Client: The site on Cmr5, a CRISPR type III-B/RAMP module-associated protein from Campylobacterota, mixes exposed hydrophobic side chains with acidic and basic ones. How does a 77-residue minibinder cover the greasy parts while accommodating both charges?

The target is: MSKSLEYYLPKAMDAIEQLKISNEKGEVPKQFNGYISSFGASLRQAGLLATVLVYRNENANAEESREKVVLAIEKMLGESIVVNNAVAKTMRNKVEQAAIALKLALRSYKLV

The starting binder is: MAKKIKKAARKILRKLLARITSFDDLDDDLLREVVEMVRIYIGYLYALEGGPDHRIYRLMIPAARGTKEYREVRRLA

Backbone model:
């Protein structure tokens, strides 16, 4: 498990840069800290599928920026979380580990 | 020098990460310590081995610089 977080940390940094979650000054909008924390809570409370569907909803009060949490995790995993409107049984643990790594990575940036 | 700092930070970081198995394991003190070691480790990793963006290197090392963190890692190395 600790190996998984260390493995994912550089991948989280890459995803943050590739999705332009960070700007040219290395700043990350502070809302992303909230988004990733709420993602973790929702995994526990509502489950993986429901959480991903909510975060991908473009009509939510969070613009496309909440979707970037899902996109970042998919980049880190190298695969889609939802396939055929379902999630594989092994996906929950992978997503949780990636999400924890993403939270740690986001907090390493200056939050603005 | 940079290799020793990276290795020391990695060693500390691995111990801290071993305490985290779920989101519920992240209290404020643990999160703060992990984040400081992440900044040092990743910043020096990219400085030594190259990374996709030099801005990460410049941001991570200065942000984690705190003289106390740098000295602490050096003491452990």
């Amino acid at each position: 498990m600790s190996k998984s977080l260390e493995y994912y940390l550089p991948k989280a940094m890459d995803a943050i840069e590739q999705l332009k979650i960070s700007n040219e000054k290395g700043e990350v909008p502070k809302q992303f800290n909230g988004y990733i924390s709420s993602f973790g809570a929702s995994l526990r409370q509502a489950g993986l599928l429901a959480t991903v569907l909510v975060y991908r909803n473009e009509n939510a009060n969070a613009e496309e920026s909440r979707e970037k949490v899902v996109l970042a995790i998919e980049k880190m995993l190298g695969e889609s979380i939802v396939v055929n409107n379902a999630v594989a049984k092994t996906m929950r643990n992978k997503v949780e580990q990636a999400a924890i790594a993403l939270k740690l990575a986001l907090r390493s940036y200056k939050l603005v | 020098m940079a290799k020793k700092i990276k290795k020391a930070a990695r060693k500390i970081l691995r111990k801290l990460l071993a305490r985290i198995t779920s989101f519920d394991d992240l209290d404020d003190d643990l999160l703060r310590e992990v984040v400081e070691m992440v900044r040092i480790y990743i910043g020096y990793l990219y400085a030594l081995e190259g990374g996709p963006d030099h801005r990460i290197y410049r941001l991570m090392i200065p942000a984690a610089r705190g003289t106390k963190e740098y000295r602490e890692v050096r003491r452990l190395a």

Consultant: Initially, its first helix lies by target Leu5 and Glu6, the following loop by Ile100, the second helix between Pro10 and Arg107, and the third by Glu17 and Tyr109. All structures and binding outcomes here are computed predictions, not measurements.

Client: What does Ala63Leu do in the binder's third helix?

Consultant: Predicted affinity decreases sharply. Ala63 has no stable target contact, and the leucine variant cannot be placed reliably, so the contacts offer no explanation.

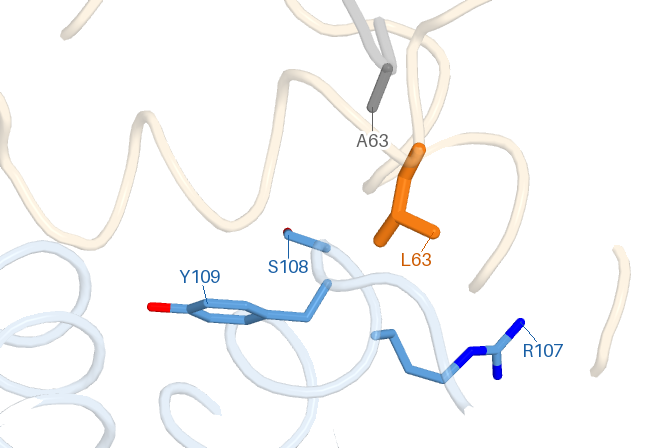
Ala63Leu is overlaid on the earlier pose near target Arg107, Ser108 and Tyr109, with the old side chain gray, the new orange and target residues blue. Each close-up shows one of several predicted models, with close polar atoms joined by dashes; the text counts only contacts that most of the models share.

Client: And Leu31Glu + Ile42Met + Ala63Leu?

Consultant: This comes out ahead in the prediction and becomes the running best. In the second helix, Leu31 rests against target Arg107, whereas Glu31 forms salt bridges with both Lys103 and Arg107. Flexible Met42 keeps isoleucine's contacts with target Pro10 and Met13 and adds Leu9. Leu63 makes no lasting contact. Charge pairing and wider hydrophobic coverage may both help, but this variant cannot separate them.

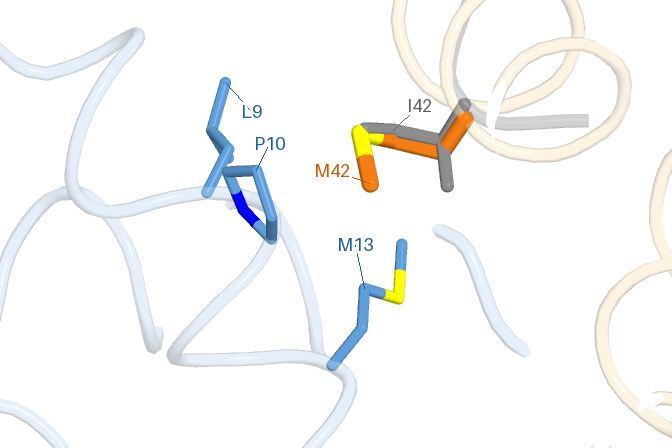
Ile42Met is shown with target Leu9, Pro10 and Met13.

Client: What about Val35Phe in the second helix?

Consultant: It is predicted to destabilize the complex severely. Val35 nestles against target Arg107 and Ser108; with phenylalanine, no dependable binding geometry emerges. The ring probably needs more room than is available.

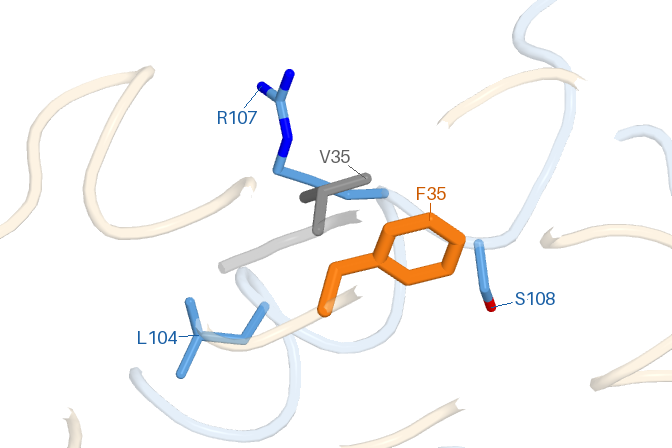
Val35Phe is shown with target Leu104, Arg107 and Ser108.

Client: How does Arg14Glu + Tyr41Phe + Met42Asn fare?

Consultant: It falls far behind in the prediction. In the first helix, Arg14's salt bridge to target Glu6 gives way to neighboring negative charges. Position 41 loses its faint contact with Glu6, and polar Asn42 only grazes target Met13, giving up Leu9 and Pro10. Repulsion and lost packing are both plausible causes.

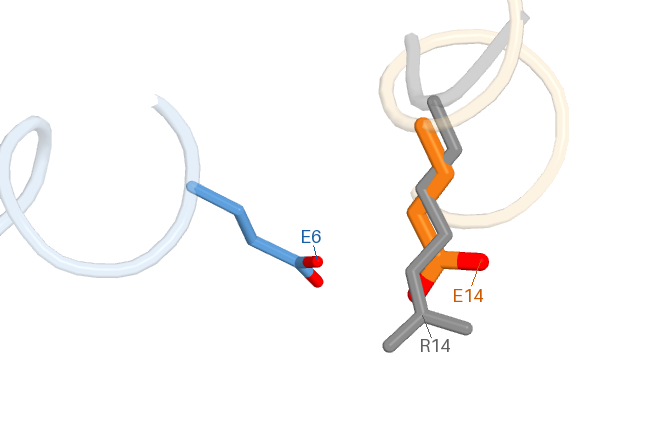
Arg14Glu is shown with target Glu6.

Client: And Leu17Phe + Asp24Val + Val35Ser?

Consultant: Predicted affinity drops steeply, and the binder's placement becomes uncertain. The changes enlarge the residue lying against target Leu5 and Glu6, remove the loop's salt bridge to target Arg44, and put a small polar group where Val35 packs. Any could be responsible.

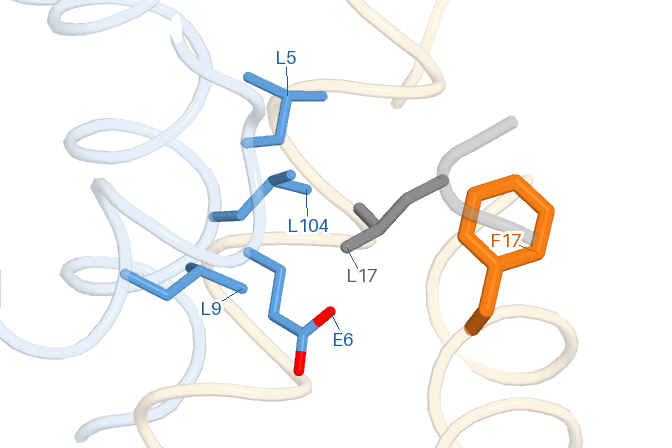
Leu17Phe is overlaid on the earlier pose near target Leu5, Glu6, Leu9 and Leu104.

Client: What happens with Leu26Gln + Tyr46Asp + Asp53Lys?

Consultant: The set is predicted to be strongly deleterious, leaving no credible arrangement. Binder Leu26 leans on target Lys103, and Tyr46 hydrogen-bonds to target Asp14 and the Pro10 backbone. Aspartate is shorter and could repel Asp14. Lys53 might relieve the repulsion between binder Asp53 and target Glu17, but any benefit is hidden.

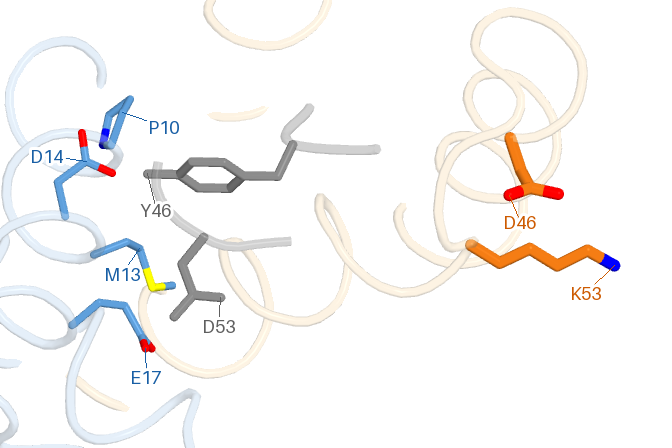
Tyr46Asp and Asp53Lys are overlaid on the earlier pose near target Pro10, Met13, Asp14 and Glu17.

Client: What about Glu31Lys?

Consultant: A large decrease in affinity is predicted, with no reliable docking. Glu31 pairs with target Lys103 and Arg107, so lysine would presumably turn attraction into repulsion.

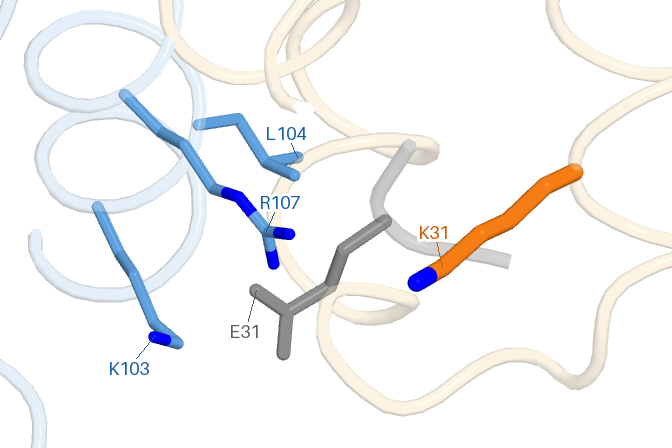
Glu31Lys is overlaid on the earlier pose near target Lys103, Leu104 and Arg107.

Client: And Leu13Lys in the first helix?

Consultant: It comes out far behind in the prediction. Leu13 only brushes target Leu9, yet the lysine variant has no well-defined position. That light contact hardly explains it; perhaps leucine supports the binder's own fold.

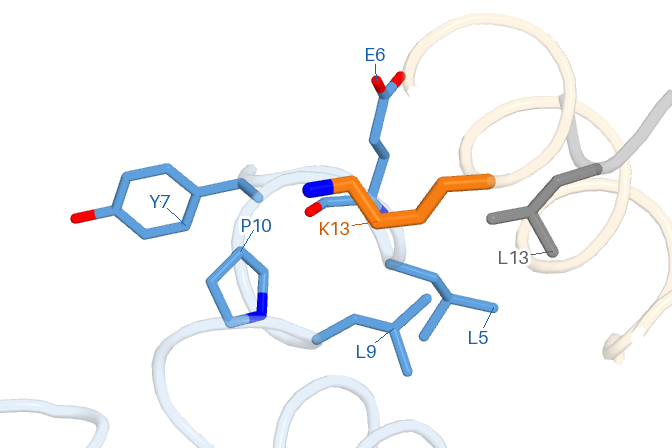
Leu13Lys is overlaid on the earlier pose near target Leu5, Glu6, Leu9 and Pro10.

Client: How does Phe23Lys do in the loop?

Consultant: Predicted affinity decreases greatly. Phe23 sits among target Gly40, Glu96, Ala99, Ile100 and Lys103, with a backbone hydrogen bond to Glu96. The lysine variant cannot be positioned with confidence, suggesting that a charged chain poorly replaces the ring on this largely nonpolar patch.

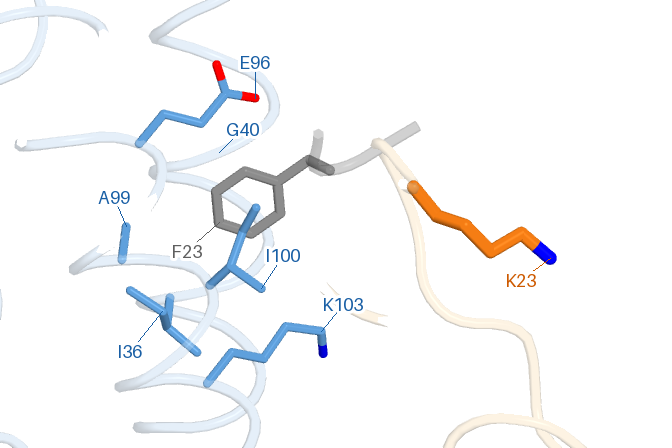
Phe23Lys is overlaid on the earlier pose near target Gly40, Glu96, Ala99, Ile100 and Lys103.

Client: And Thr21Lys in the same loop?

Consultant: This is predicted to be beneficial and is carried forward. Threonine and lysine make the same backbone hydrogen bond to target Gln97, so the contacts leave the gain unexplained.

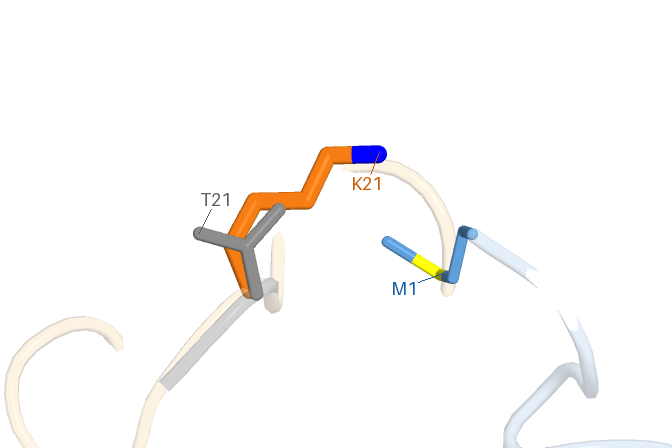
Thr21Lys is shown with target Met1.

Client: What does Leu45Ala do in the second helix?

Consultant: Predicted affinity decreases. Leu45 covers target Pro10, which alanine no longer reaches. Binder Arg10 also loses its packing against target Glu6, Tyr41 its hydrogen bond to Glu6, and Asp28 its salt bridge to target Arg107, suggesting a wider loosening.

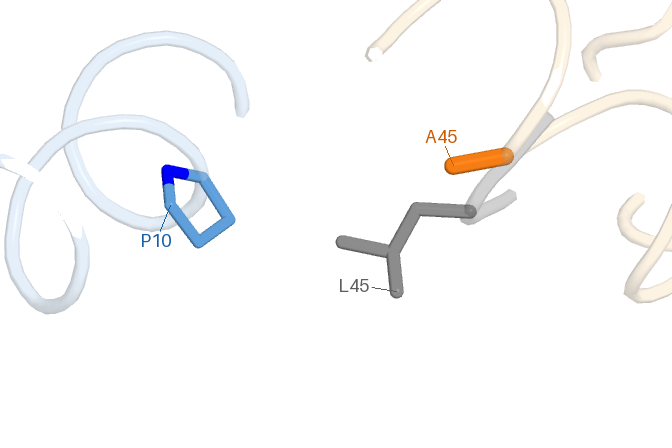
Leu45Ala is shown with target Pro10.

Client: And Asp28Glu in that helix?

Consultant: It ends up behind the running best in the prediction. Asp28 pairs with target Arg107, but glutamate finds no steady partner. Although binder Leu59 gains target Lys25, other contacts disappear, including Met42's with target Leu9. Side-chain length seems to matter even when charge is preserved.

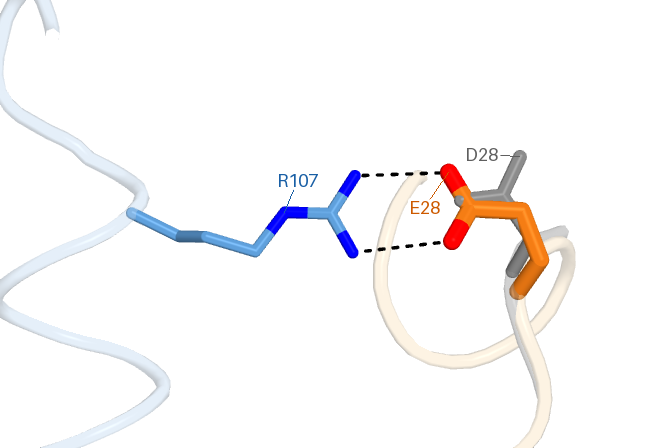
Asp28Glu is shown with target Arg107.

Client: What about Leu59Ile in the third helix?

Consultant: It is predicted to stabilize the complex, giving a new running best. Isoleucine keeps leucine's contact with target Gly26 and adds Tyr109, while binder Arg55 gains a hydrogen bond to target Ser22. Branching nearer the backbone may fit these target loops better.

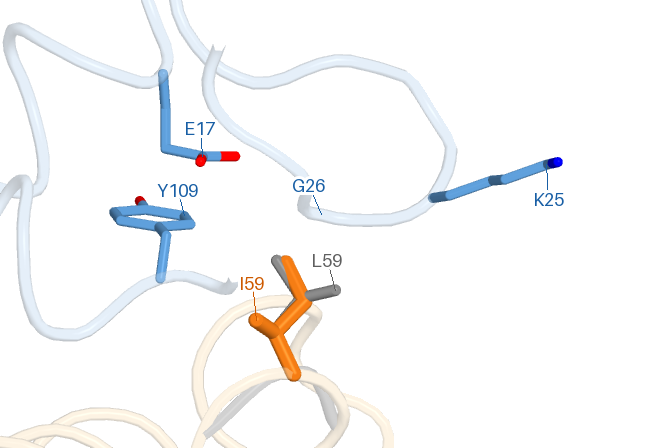
Leu59Ile is shown with target Glu17, Lys25, Gly26 and Tyr109.

Client: What if position 31 reverts, with Glu31Leu?

Consultant: Predicted affinity falls sharply, and no trustworthy placement remains. Leucine cannot form salt bridges with target Lys103 and Arg107. The starting design accommodates it, but in this background the isolated change argues that the acid matters.

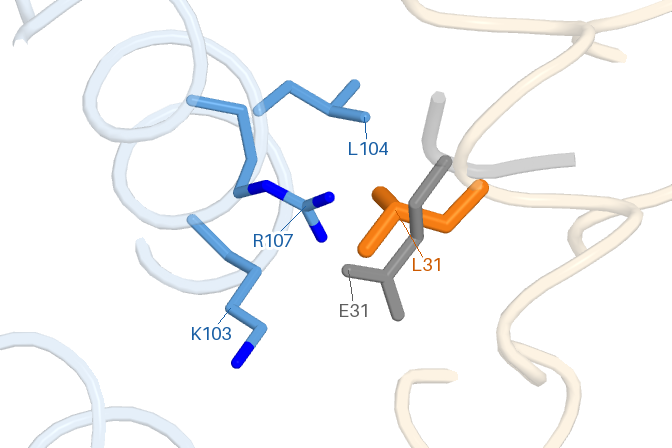
Glu31Leu is shown with target Lys103, Leu104 and Arg107.

Client: And Leu17Pro in the first helix?

Consultant: It is predicted to be highly deleterious. Proline gives up leucine's contacts with target Leu5 and Glu6. Binder Phe23 gains target Ile36, but Arg14 and Ile20 lose packing, and Asp28 loses its salt bridge. Lacking a backbone amide hydrogen, proline probably distorts the helix.

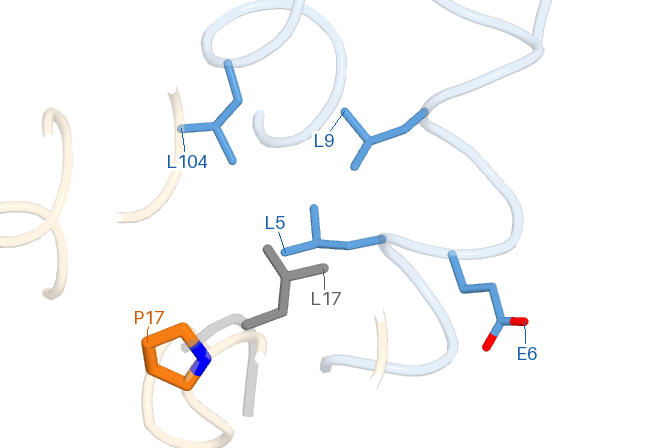
Leu17Pro is shown with target Leu5, Glu6, Leu9 and Leu104.

Client: How about Phe23Ser + Arg39Leu + Met42Trp?

Consultant: This lands far behind in the prediction, without a settled orientation. Serine removes the ring beside target Ile100, leucine cannot reproduce Arg39's side-chain hydrogen bonding to the target Ser108 backbone, and tryptophan may crowd target Leu9, Pro10 and Met13. Their separate effects are unknown.

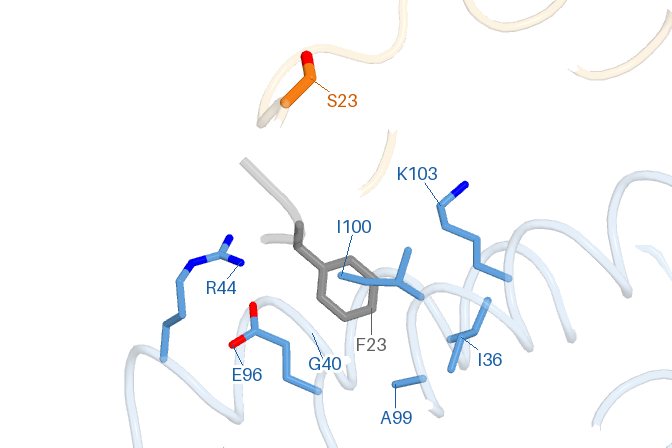
Phe23Ser is overlaid on the earlier pose near target Gly40, Glu96, Ala99 and Ile100.

Client: And Leu17Ile + Glu31Ile + Tyr46His?

Consultant: Predicted affinity decreases greatly, and the binding mode is unresolved. Ile17 reshapes the side chain facing target Leu5, Ile31 removes the charge facing target Lys103 and Arg107, and His46 may be too short for tyrosine's hydrogen bonds. Losing the acid fits the other results at 31, though it is not isolated here.

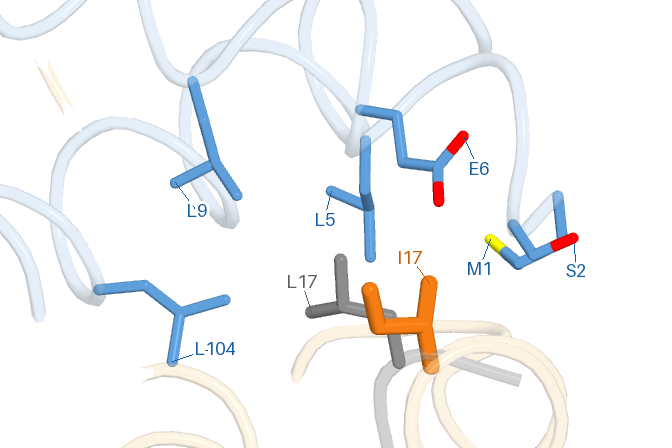
Leu17Ile is shown with target Leu5, Glu6, Leu9 and Leu104.

Client: Which design is best overall?

Consultant: The one carrying Thr21Lys + Leu31Glu + Ile42Met + Leu59Ile + Ala63Leu. It comes out far ahead of the start in the prediction, with a confidently modelled interface in which Leu63 now touches target Tyr109.

Its sequence is: MAKKIKKAARKILRKLLARIKSFDDLDDDLEREVVEMVRIYMGYLYALEGGPDHRIYRIMIPLARGTKEYREVRRLA

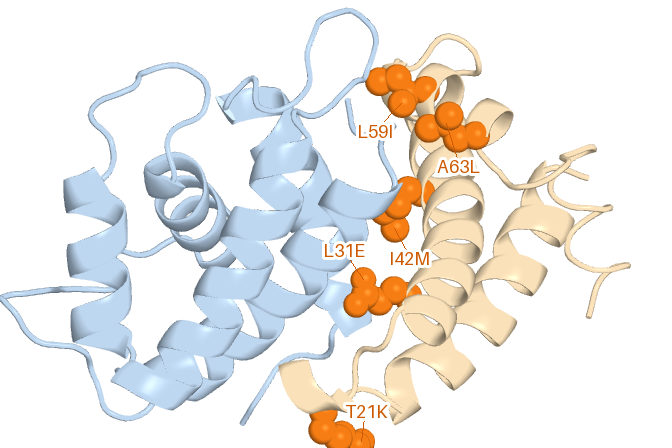
The final complex shows the target in pale blue, the binder in pale orange and side chains differing from the start as orange spheres.

Client: So what does this target want from a binder?

Consultant: The predictions favor well-fitted hydrophobic side chains bordered by complementary charges. Binder Phe23 covers target Ala99 and Ile100, Leu17 meets Leu5, compact Val35 fits against Arg107 and Ser108, and Ile59 reaches Gly26 and Tyr109. Leucine is preferred to alanine at 45, and lysine to threonine at 21. Met42 spans target Leu9, Pro10 and Met13, though its contribution is never isolated.

For charge, they favor binder Glu31 facing target Lys103 and Arg107, with the short Asp28 also pairing with Arg107. The best model also keeps binder Arg10 and Arg14 at target Glu6, Asp24 at Arg44, and Tyr46 at Asp14, with less direct support for each.

They disfavor lysine or leucine at binder position 31, lysine at 13 or 23, proline at 17, a bulky ring at 35 and a longer acid at 28.